Student: The target is the Impact N-terminal domain-containing protein from Mesomycoplasma, possibly a single domain of it: MEKTITQEASFSFEIKKSRFISLSFIIKSEASFNFLIEKIKKDYKNATHIVFGICFSLYNCKFSDGNEPKGSAGKQIFHILHTQKIINSLIVIIRFINGGKLGLGLLQNSYKKAAQEVLKLSKINNLKIWFPYQIEIQIKNLPLILQVIKKNNCKIKKKEFFKTVKIEFECETDLDENFGFTFQKLKK

The starting minibinder is: MREEIEAKYFREAREVQRANAGASPLELFPLLMEVFRRHLAELRRHGIPPRKPGESYEPIEEQ

Modelled complex:
Amino acid sequence: MEKTITQEASFSFEIKKSRFISLSFIIKSEASFNFLIEKIKKDYKNATHIVFGICFSLYNCKFSDGNEPKGSAGKQIFHILHTQKIINSLIVIIRFINGGKLGLGLLQNSYKKAAQEVLKLSKINNLKIWFPYQIEIQIKNLPLILQVIKKNNCKIKKKEFFKTVKIEFECETDLDENFGFTFQKLKK
Amino acid sequence: MREEIEAKYFREAREVQRANAGASPLELFPLLMEVFRRHLAELRRHGIPPRKPGESYEPIEEQ
Repeated sequence: MEKTITQEASFSFEIKKSRFISLSFIIKSEASFNFLIEKIKKDYKNATHIVFGICFSLYNCKFSDGNEPKGSAGKQIFHILHTQKIINSLIVIIRFINGGKLGLGLLQNSYKKAAQEVLKLSKINNLKIWFPYQIEIQIKNLPLILQVIKKNNCKIKKKEFFKTVKIEFECETDLDENFGFTFQKLKK
Repeated sequence: MREEIEAKYFREAREVQRANAGASPLELFPLLMEVFRRHLAELRRHGIPPRKPGESYEPIEEQ
């Protein structure tokens, strides 16, 4: 049910003398996110219109409104990501102002638009969770096992040929014991 | 003076995006940040403080 972006993208638009530029990044770890954010804080201490949002899980999300009114920017990004159950996807939005200011309602809606539009370009798909398995079989059963692996869109990681064949592979679905073979589930 | 500086870097951000239309977000982001850095530097050179919280969100415009 959780989703993620599969493509990094950018989007921009102008409204009432503001230019909103949204960028999406695939960020799979909190460490990678912290590295990026530390760089932003260090290089742009007074950067007032750079905001972001990301969820590492539905229970661990981070956002920043920057110097925009509280709840108007990064919080809108967070709400969109969390409501749609999108994880490991960082949205950064930069606003350039040319003289004018937006009312709070239009400002919030502009940040929502920037986030929603870049997400459309980011090609959201279900999160692919790989379940690692191994099995040891006699050679005569190898063609059948390879057929099961292919039918379930699994990826073979290792094959070892001795008196028996040992196969390590990963699948997008959790294999149960429906296939007439006992697959040993490995730890992640 | 603030308006002239803001207009300059607003246009420059637009130009950076147009000139780099095929760039990935990882390539584009540093370019936009450099525009923003030069904007802040020019404000500082003219003794103009950056916009404070609240200065950027309260125009009353109905259209």

Tutor: All structures and binding effects here are predicted; none come from measurements.

Student: Would E6T/P25L hurt how this binder sticks to the target?

Tutor: Yes, it's predicted to hurt badly. The binder's Glu6, in helix 1, hydrogen-bonds to the backbone of target Gly99, while Pro25, in helix 2, rests against target Glu8, Ala9, Leu23 and Phe25. The candidate has no reliable bound structure, and the pair doesn't reveal which change is responsible.

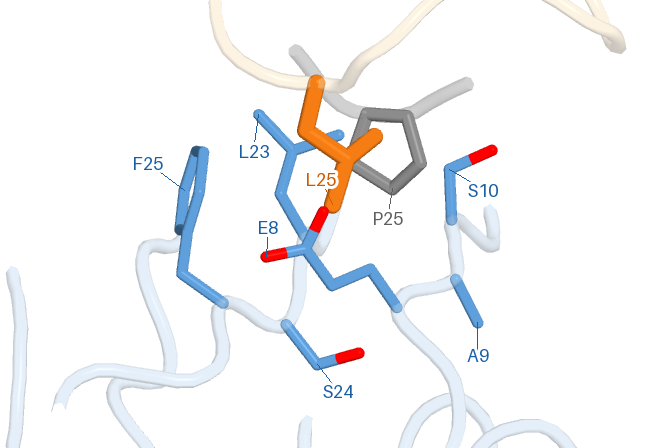
P25L near target Glu8, Ala9, Leu23 and Phe25, with the old side chain gray, the new one orange and target residues blue. Only one of the repeated predictions is pictured each time, with dashes for its possible hydrogen bonds; the text follows the consensus of the predictions, so the two can differ.

Student: Does the E6K/L28F candidate bind less or more avidly than the running best?

Tutor: Far less avidly, by prediction. Lysine reverses the charge at binder position 6, and phenylalanine enlarges helix 2's Leu28, which only grazes target Ser10 and Leu23. Either could be at fault, and the candidate's placement is too uncertain to show new contacts.

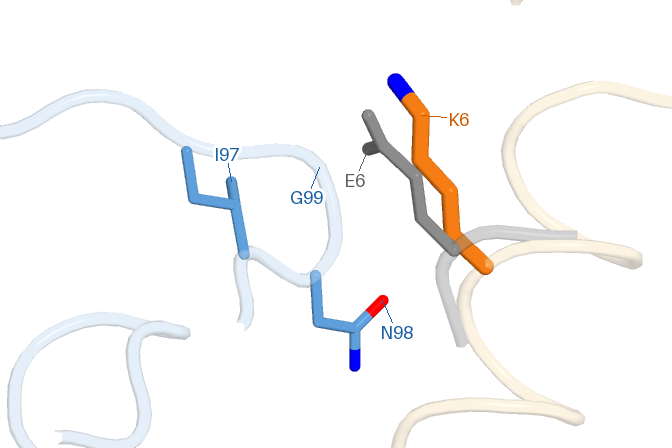
E6K overlaid on the earlier pose, beside target Ile97, Asn98 and Gly99.

Student: Is binding diminished in the P25Q candidate?

Tutor: Yes, predicted binding is greatly diminished, with no dependable docking. Glutamine is longer, more flexible and more polar than proline. I infer that the patch around target Leu23 and Phe25 suits the compact ring, which may also help shape helix 2.

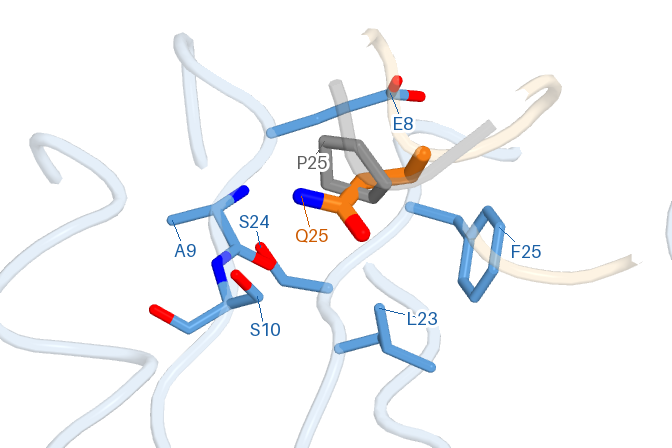
P25Q beside target Glu8, Ala9, Leu23 and Phe25.

Student: Would dropping R14Q from the panel mean missing a better binder?

Tutor: No, it should bind about the same. Arg14, in binder helix 1, forms a salt bridge with target Glu14 but lies against the like-charged target Arg19. Glutamine hydrogen-bonds to that glutamate and still touches Arg19. Lost attraction and relieved repulsion may cancel. The starting design remains the running best.

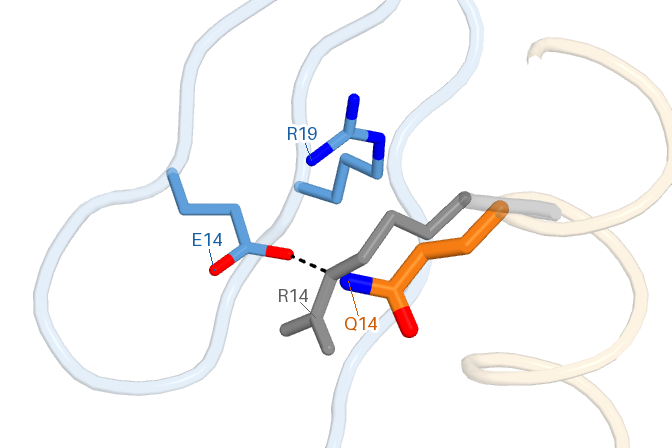
R14Q with target Glu14 and Arg19.

Student: Does Y57E/P59G help or hurt?

Tutor: It's predicted to help. In the binder's C-terminal loop, Tyr57 lies against target Pro69 and Leu104. Glu57 keeps the Pro69 contact and reaches target Lys101, Leu102 and Leu107. It also forms a salt bridge with target Arg95 and hydrogen bonds to the backbone of Leu102 and Gly103, so a carboxylate seems well suited here.

Binder position 59 makes no lasting contact before or after, but glycine could loosen the loop, so neither change earns sole credit. Both carry forward into the running best.

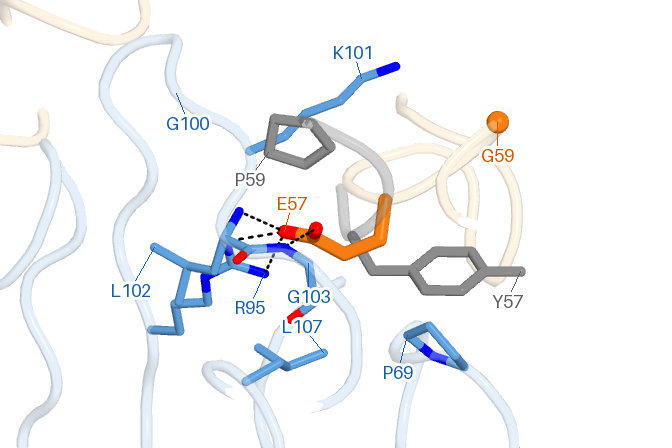
Y57E/P59G with target Pro69, Arg95, Lys101, Leu102, Gly103 and Leu107.

Student: Would E6W hurt how the binder sticks?

Tutor: Yes, it's expected to hurt severely. In the running best, Glu6 only brushes target Ile97, Asn98 and Gly99; tryptophan settles against Asn98. Elsewhere, binder Arg37 loses target Tyr44, and binder Arg51 trades a backbone hydrogen bond with target Asn67 for contact with Ile97. The bulky ring may shift the interface, though these differences don't fully explain so large a loss.

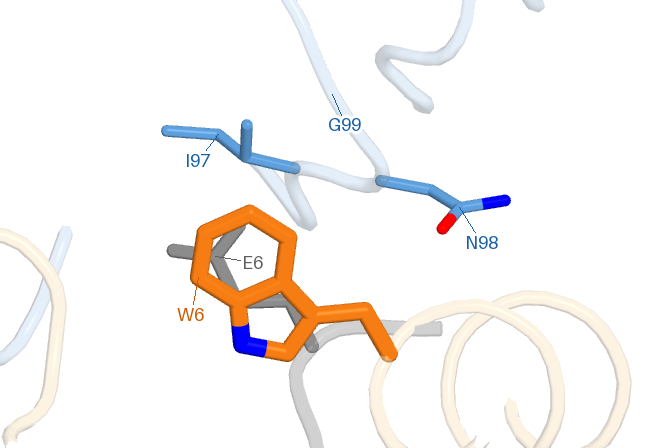
E6W beside target Ile97, Asn98 and Gly99.

Student: Does the A7Q candidate bind less or more avidly than the running best?

Tutor: About equally avidly, as modelled. Ala7, in binder helix 1, skims target Asn98. Glutamine makes fuller contact, and binder Pro53 meets target Asn67. These contacts apparently add little, and alanine stays.

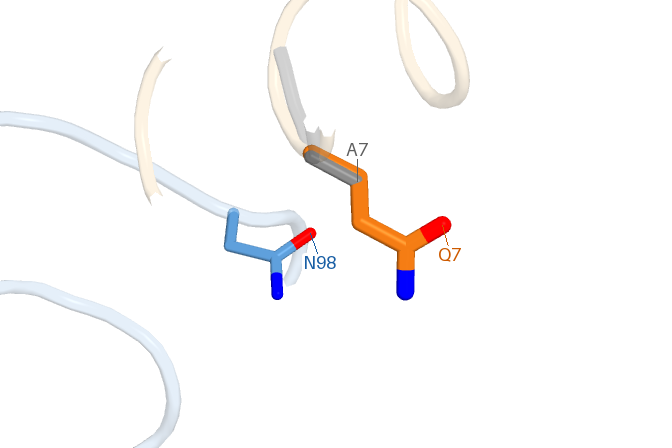
A7Q beside target Asn98.

Student: Is binding diminished with F10H?

Tutor: Yes, sharply, according to the prediction. Phe10, in binder helix 1, nestles among target Glu14, Lys17, Ser18, Arg19, Phe96 and Asn98. With histidine, no convincing complex emerges. Its smaller, more polar ring probably covers Phe96 and the neighbouring side chains' carbon segments less well.

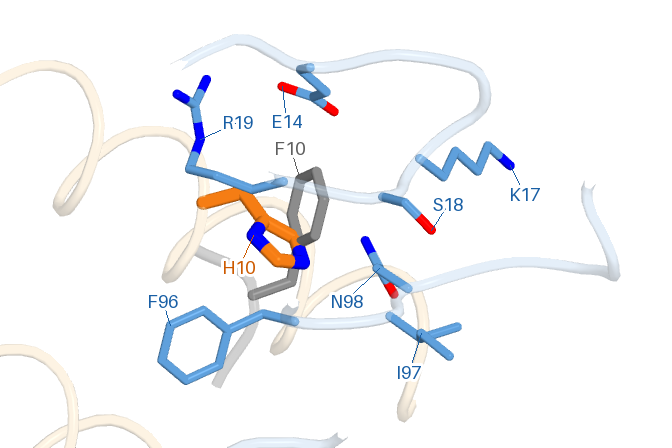
F10H among target Glu14, Lys17, Arg19, Phe96 and Asn98.

Student: If I drop S56W/E57L, would I miss a better binder?

Tutor: No, drop it; predicted binding declines. In the binder's loop, Ser56 hydrogen-bonds to target Arg95, whereas tryptophan lies against target Pro69 and bonds backbone to backbone with Leu102. Leu57 touches target Gly103 but lacks glutamate's salt bridge and hydrogen bonds. Binder Gly54 also loses its backbone bond to target Asn67, although binder Glu6, Arg51 and Pro53 gain contacts. Losing the polar network around Arg95 plausibly outweighs the gains.

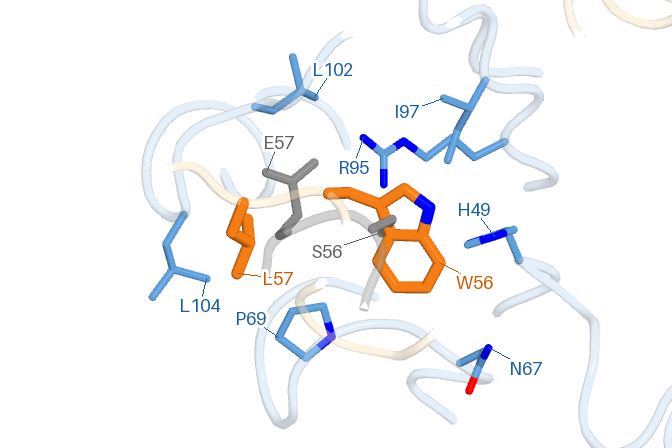
S56W/E57L with target Asn67, Pro69, Arg95 and Leu102.

Student: Does M33V help or hurt?

Tutor: It should help. Met33, in binder helix 2, contacts target Tyr44 and Ile50. Valine contacts target Ile40 and Tyr44, and the binder's own Leu40 now reaches Tyr44 too. The shorter hydrophobic side chain may let the helix seat more snugly. M33V joins Y57E/P59G in the running best.

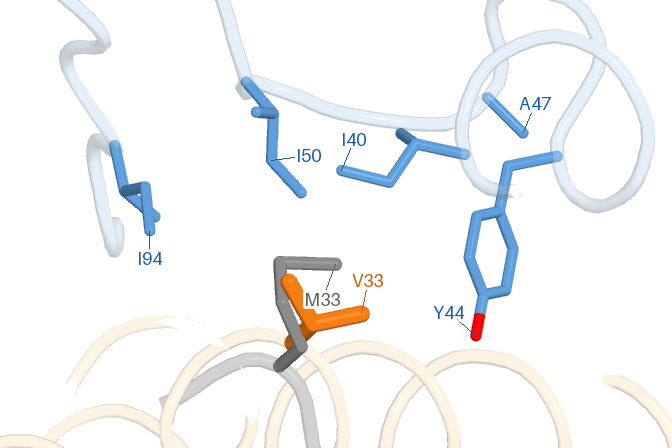
M33V with target Ile40, Tyr44 and Ile50.

Student: Would L26Y hurt the binder's hold on the target?

Tutor: No, likely no real effect on predicted binding. Leu26, in binder helix 2, leans on target Phe25. Tyrosine adds target Glu8 and Leu36, while binder Pro50 loses target Ala47. Touching more residues need not mean holding tighter, and leucine stays.

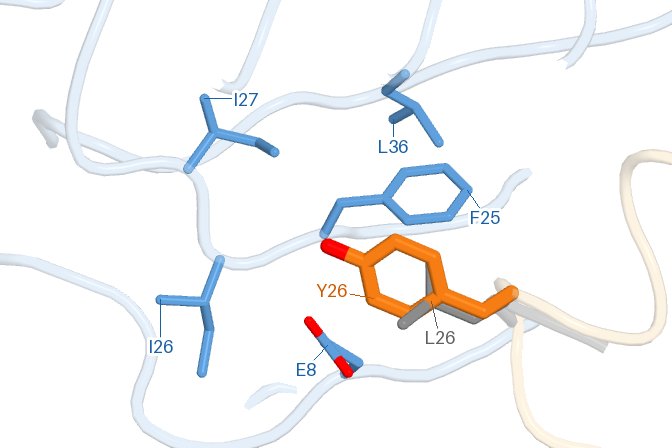
L26Y near target Glu8, Phe25 and Leu36.

Student: Does F29R/G54L bind less or more avidly than the running best?

Tutor: Far less avidly, as computed, and without a trustworthy placement. Phe29, in binder helix 2, sits among target Leu23, Phe25, Leu36, Ile40, Val92 and Ile94, hydrophobic surroundings that should suit a charged arginine poorly. But leucine could also disturb the loop where Gly54 bonds to target Asn67, so the blame can't be divided.

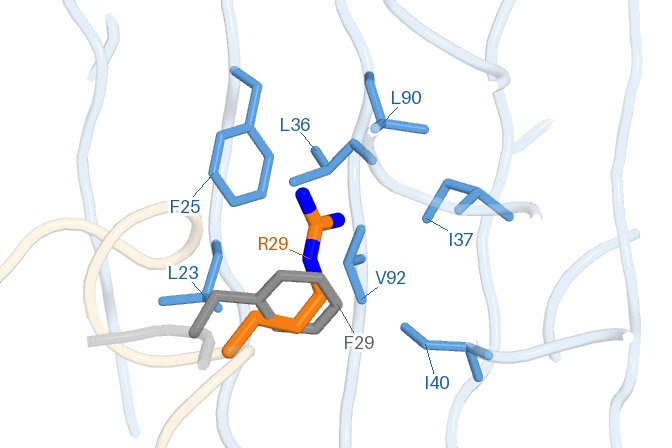
F29R overlaid on the earlier pose, among target Leu23, Phe25, Leu36, Ile40 and Val92.

Student: Is binding diminished in the P25A/K52F candidate?

Tutor: Yes, it's predicted to be much diminished, and the bound arrangement is uncertain. Alanine removes the proline ring beside target Leu23 and Phe25, while phenylalanine replaces a loop lysine that only grazes target Asn67. Given P25Q, losing proline is a reasonable suspect, though K52F may contribute.

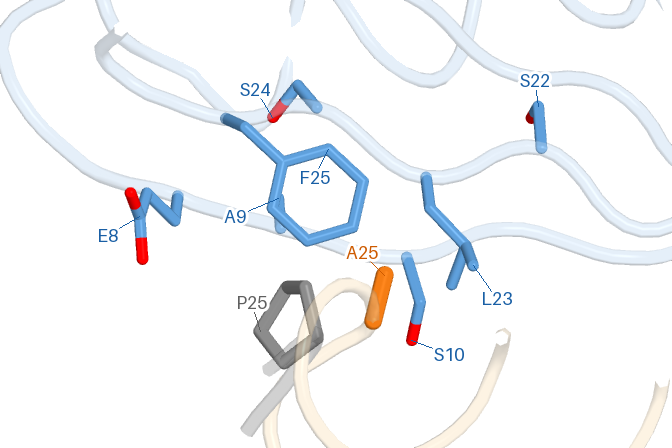
P25A overlaid on the earlier pose, near target Glu8, Ala9, Leu23 and Phe25.

Student: Would leaving out Q17D/G54F mean missing a better binder?

Tutor: No, leave it out; modelled binding falls steeply, and the binder sits differently. Gln17, in helix 1, hydrogen-bonds to target Ser12 and Arg19 and touches Ile21. Aspartate keeps the Ser12 bond and forms a salt bridge with Arg19, but loses Ile21. In the loop, Phe54 meets target Thr48 in place of glycine's backbone bond to Asn67. Either change might drive the shift, and a new salt bridge guarantees no overall gain.

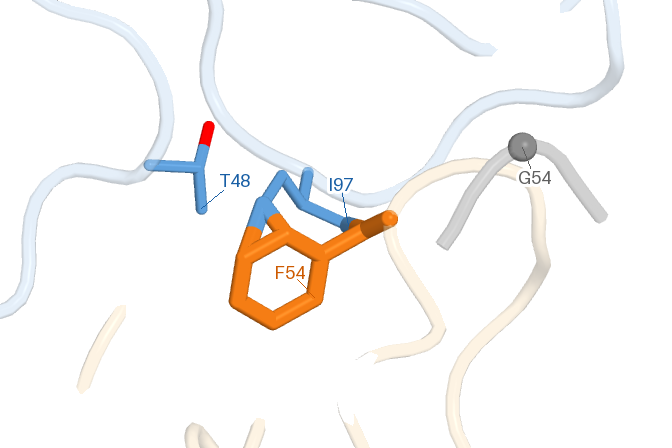
G54F near target Thr48 and Ile97, with the old binder overlaid on the new pose.

Student: Does F10Q help or hurt?

Tutor: It's predicted to hurt greatly, leaving no well-defined complex. Glutamine removes the binder's aromatic ring from beside target Arg19 and Phe96. Together with F10H, this suggests the site needs a large nonpolar face.

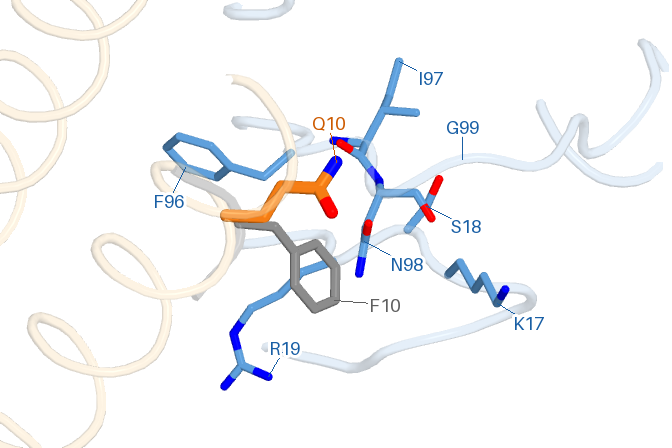
F10Q overlaid on the earlier pose, among target Lys17, Arg19, Phe96 and Asn98.

Student: Which design is best overall?

Tutor: The one carrying M33V/Y57E/P59G. It is predicted to bind far better than the start, with a confidently modelled interface: MREEIEAKYFREAREVQRANAGASPLELFPLLVEVFRRHLAELRRHGIPPRKPGESEEGIEEQ

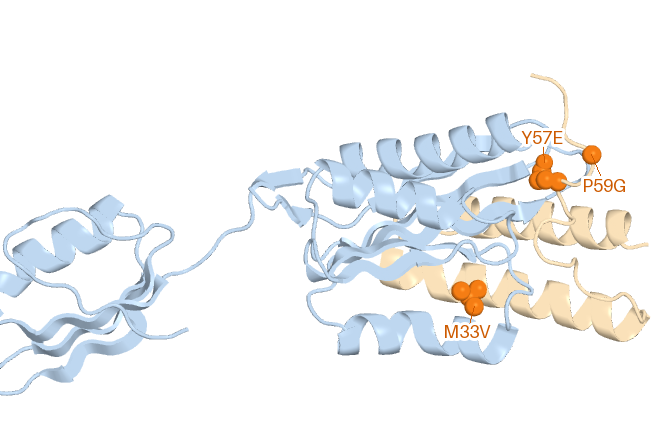
The final complex, with the target pale blue, the binder pale orange and the changed side chains of M33V/Y57E/P59G as orange spheres.

Student: What does this target want from a binder?

Tutor: The predictions favor a hydrophobic helical face with polar anchors beside it. On the binder, that means aromatic Phe10 against target Phe96, compact Pro25 against target Leu23 and Phe25, and valine over methionine at 33, beside target Tyr44. Phe29 probably belongs in its hydrophobic pocket, though it is only changed in a pair. Binder Leu32, Val35 and Phe36 extend that face but are untested.

The favored polar arrangement, also inferred from paired changes, has binder Glu57 engaging target Arg95 and nearby backbone, glycines at 54 and 59, and Gln17 bonding to target Ser12 and Arg19. Binder positions 7, 14 and 26 tolerate the changes tried without benefit. The predictions argue against polar replacements for Phe10, giving up Pro25, tryptophan at 6, and swapping the loop's polar pair at 56 and 57 for hydrophobic residues.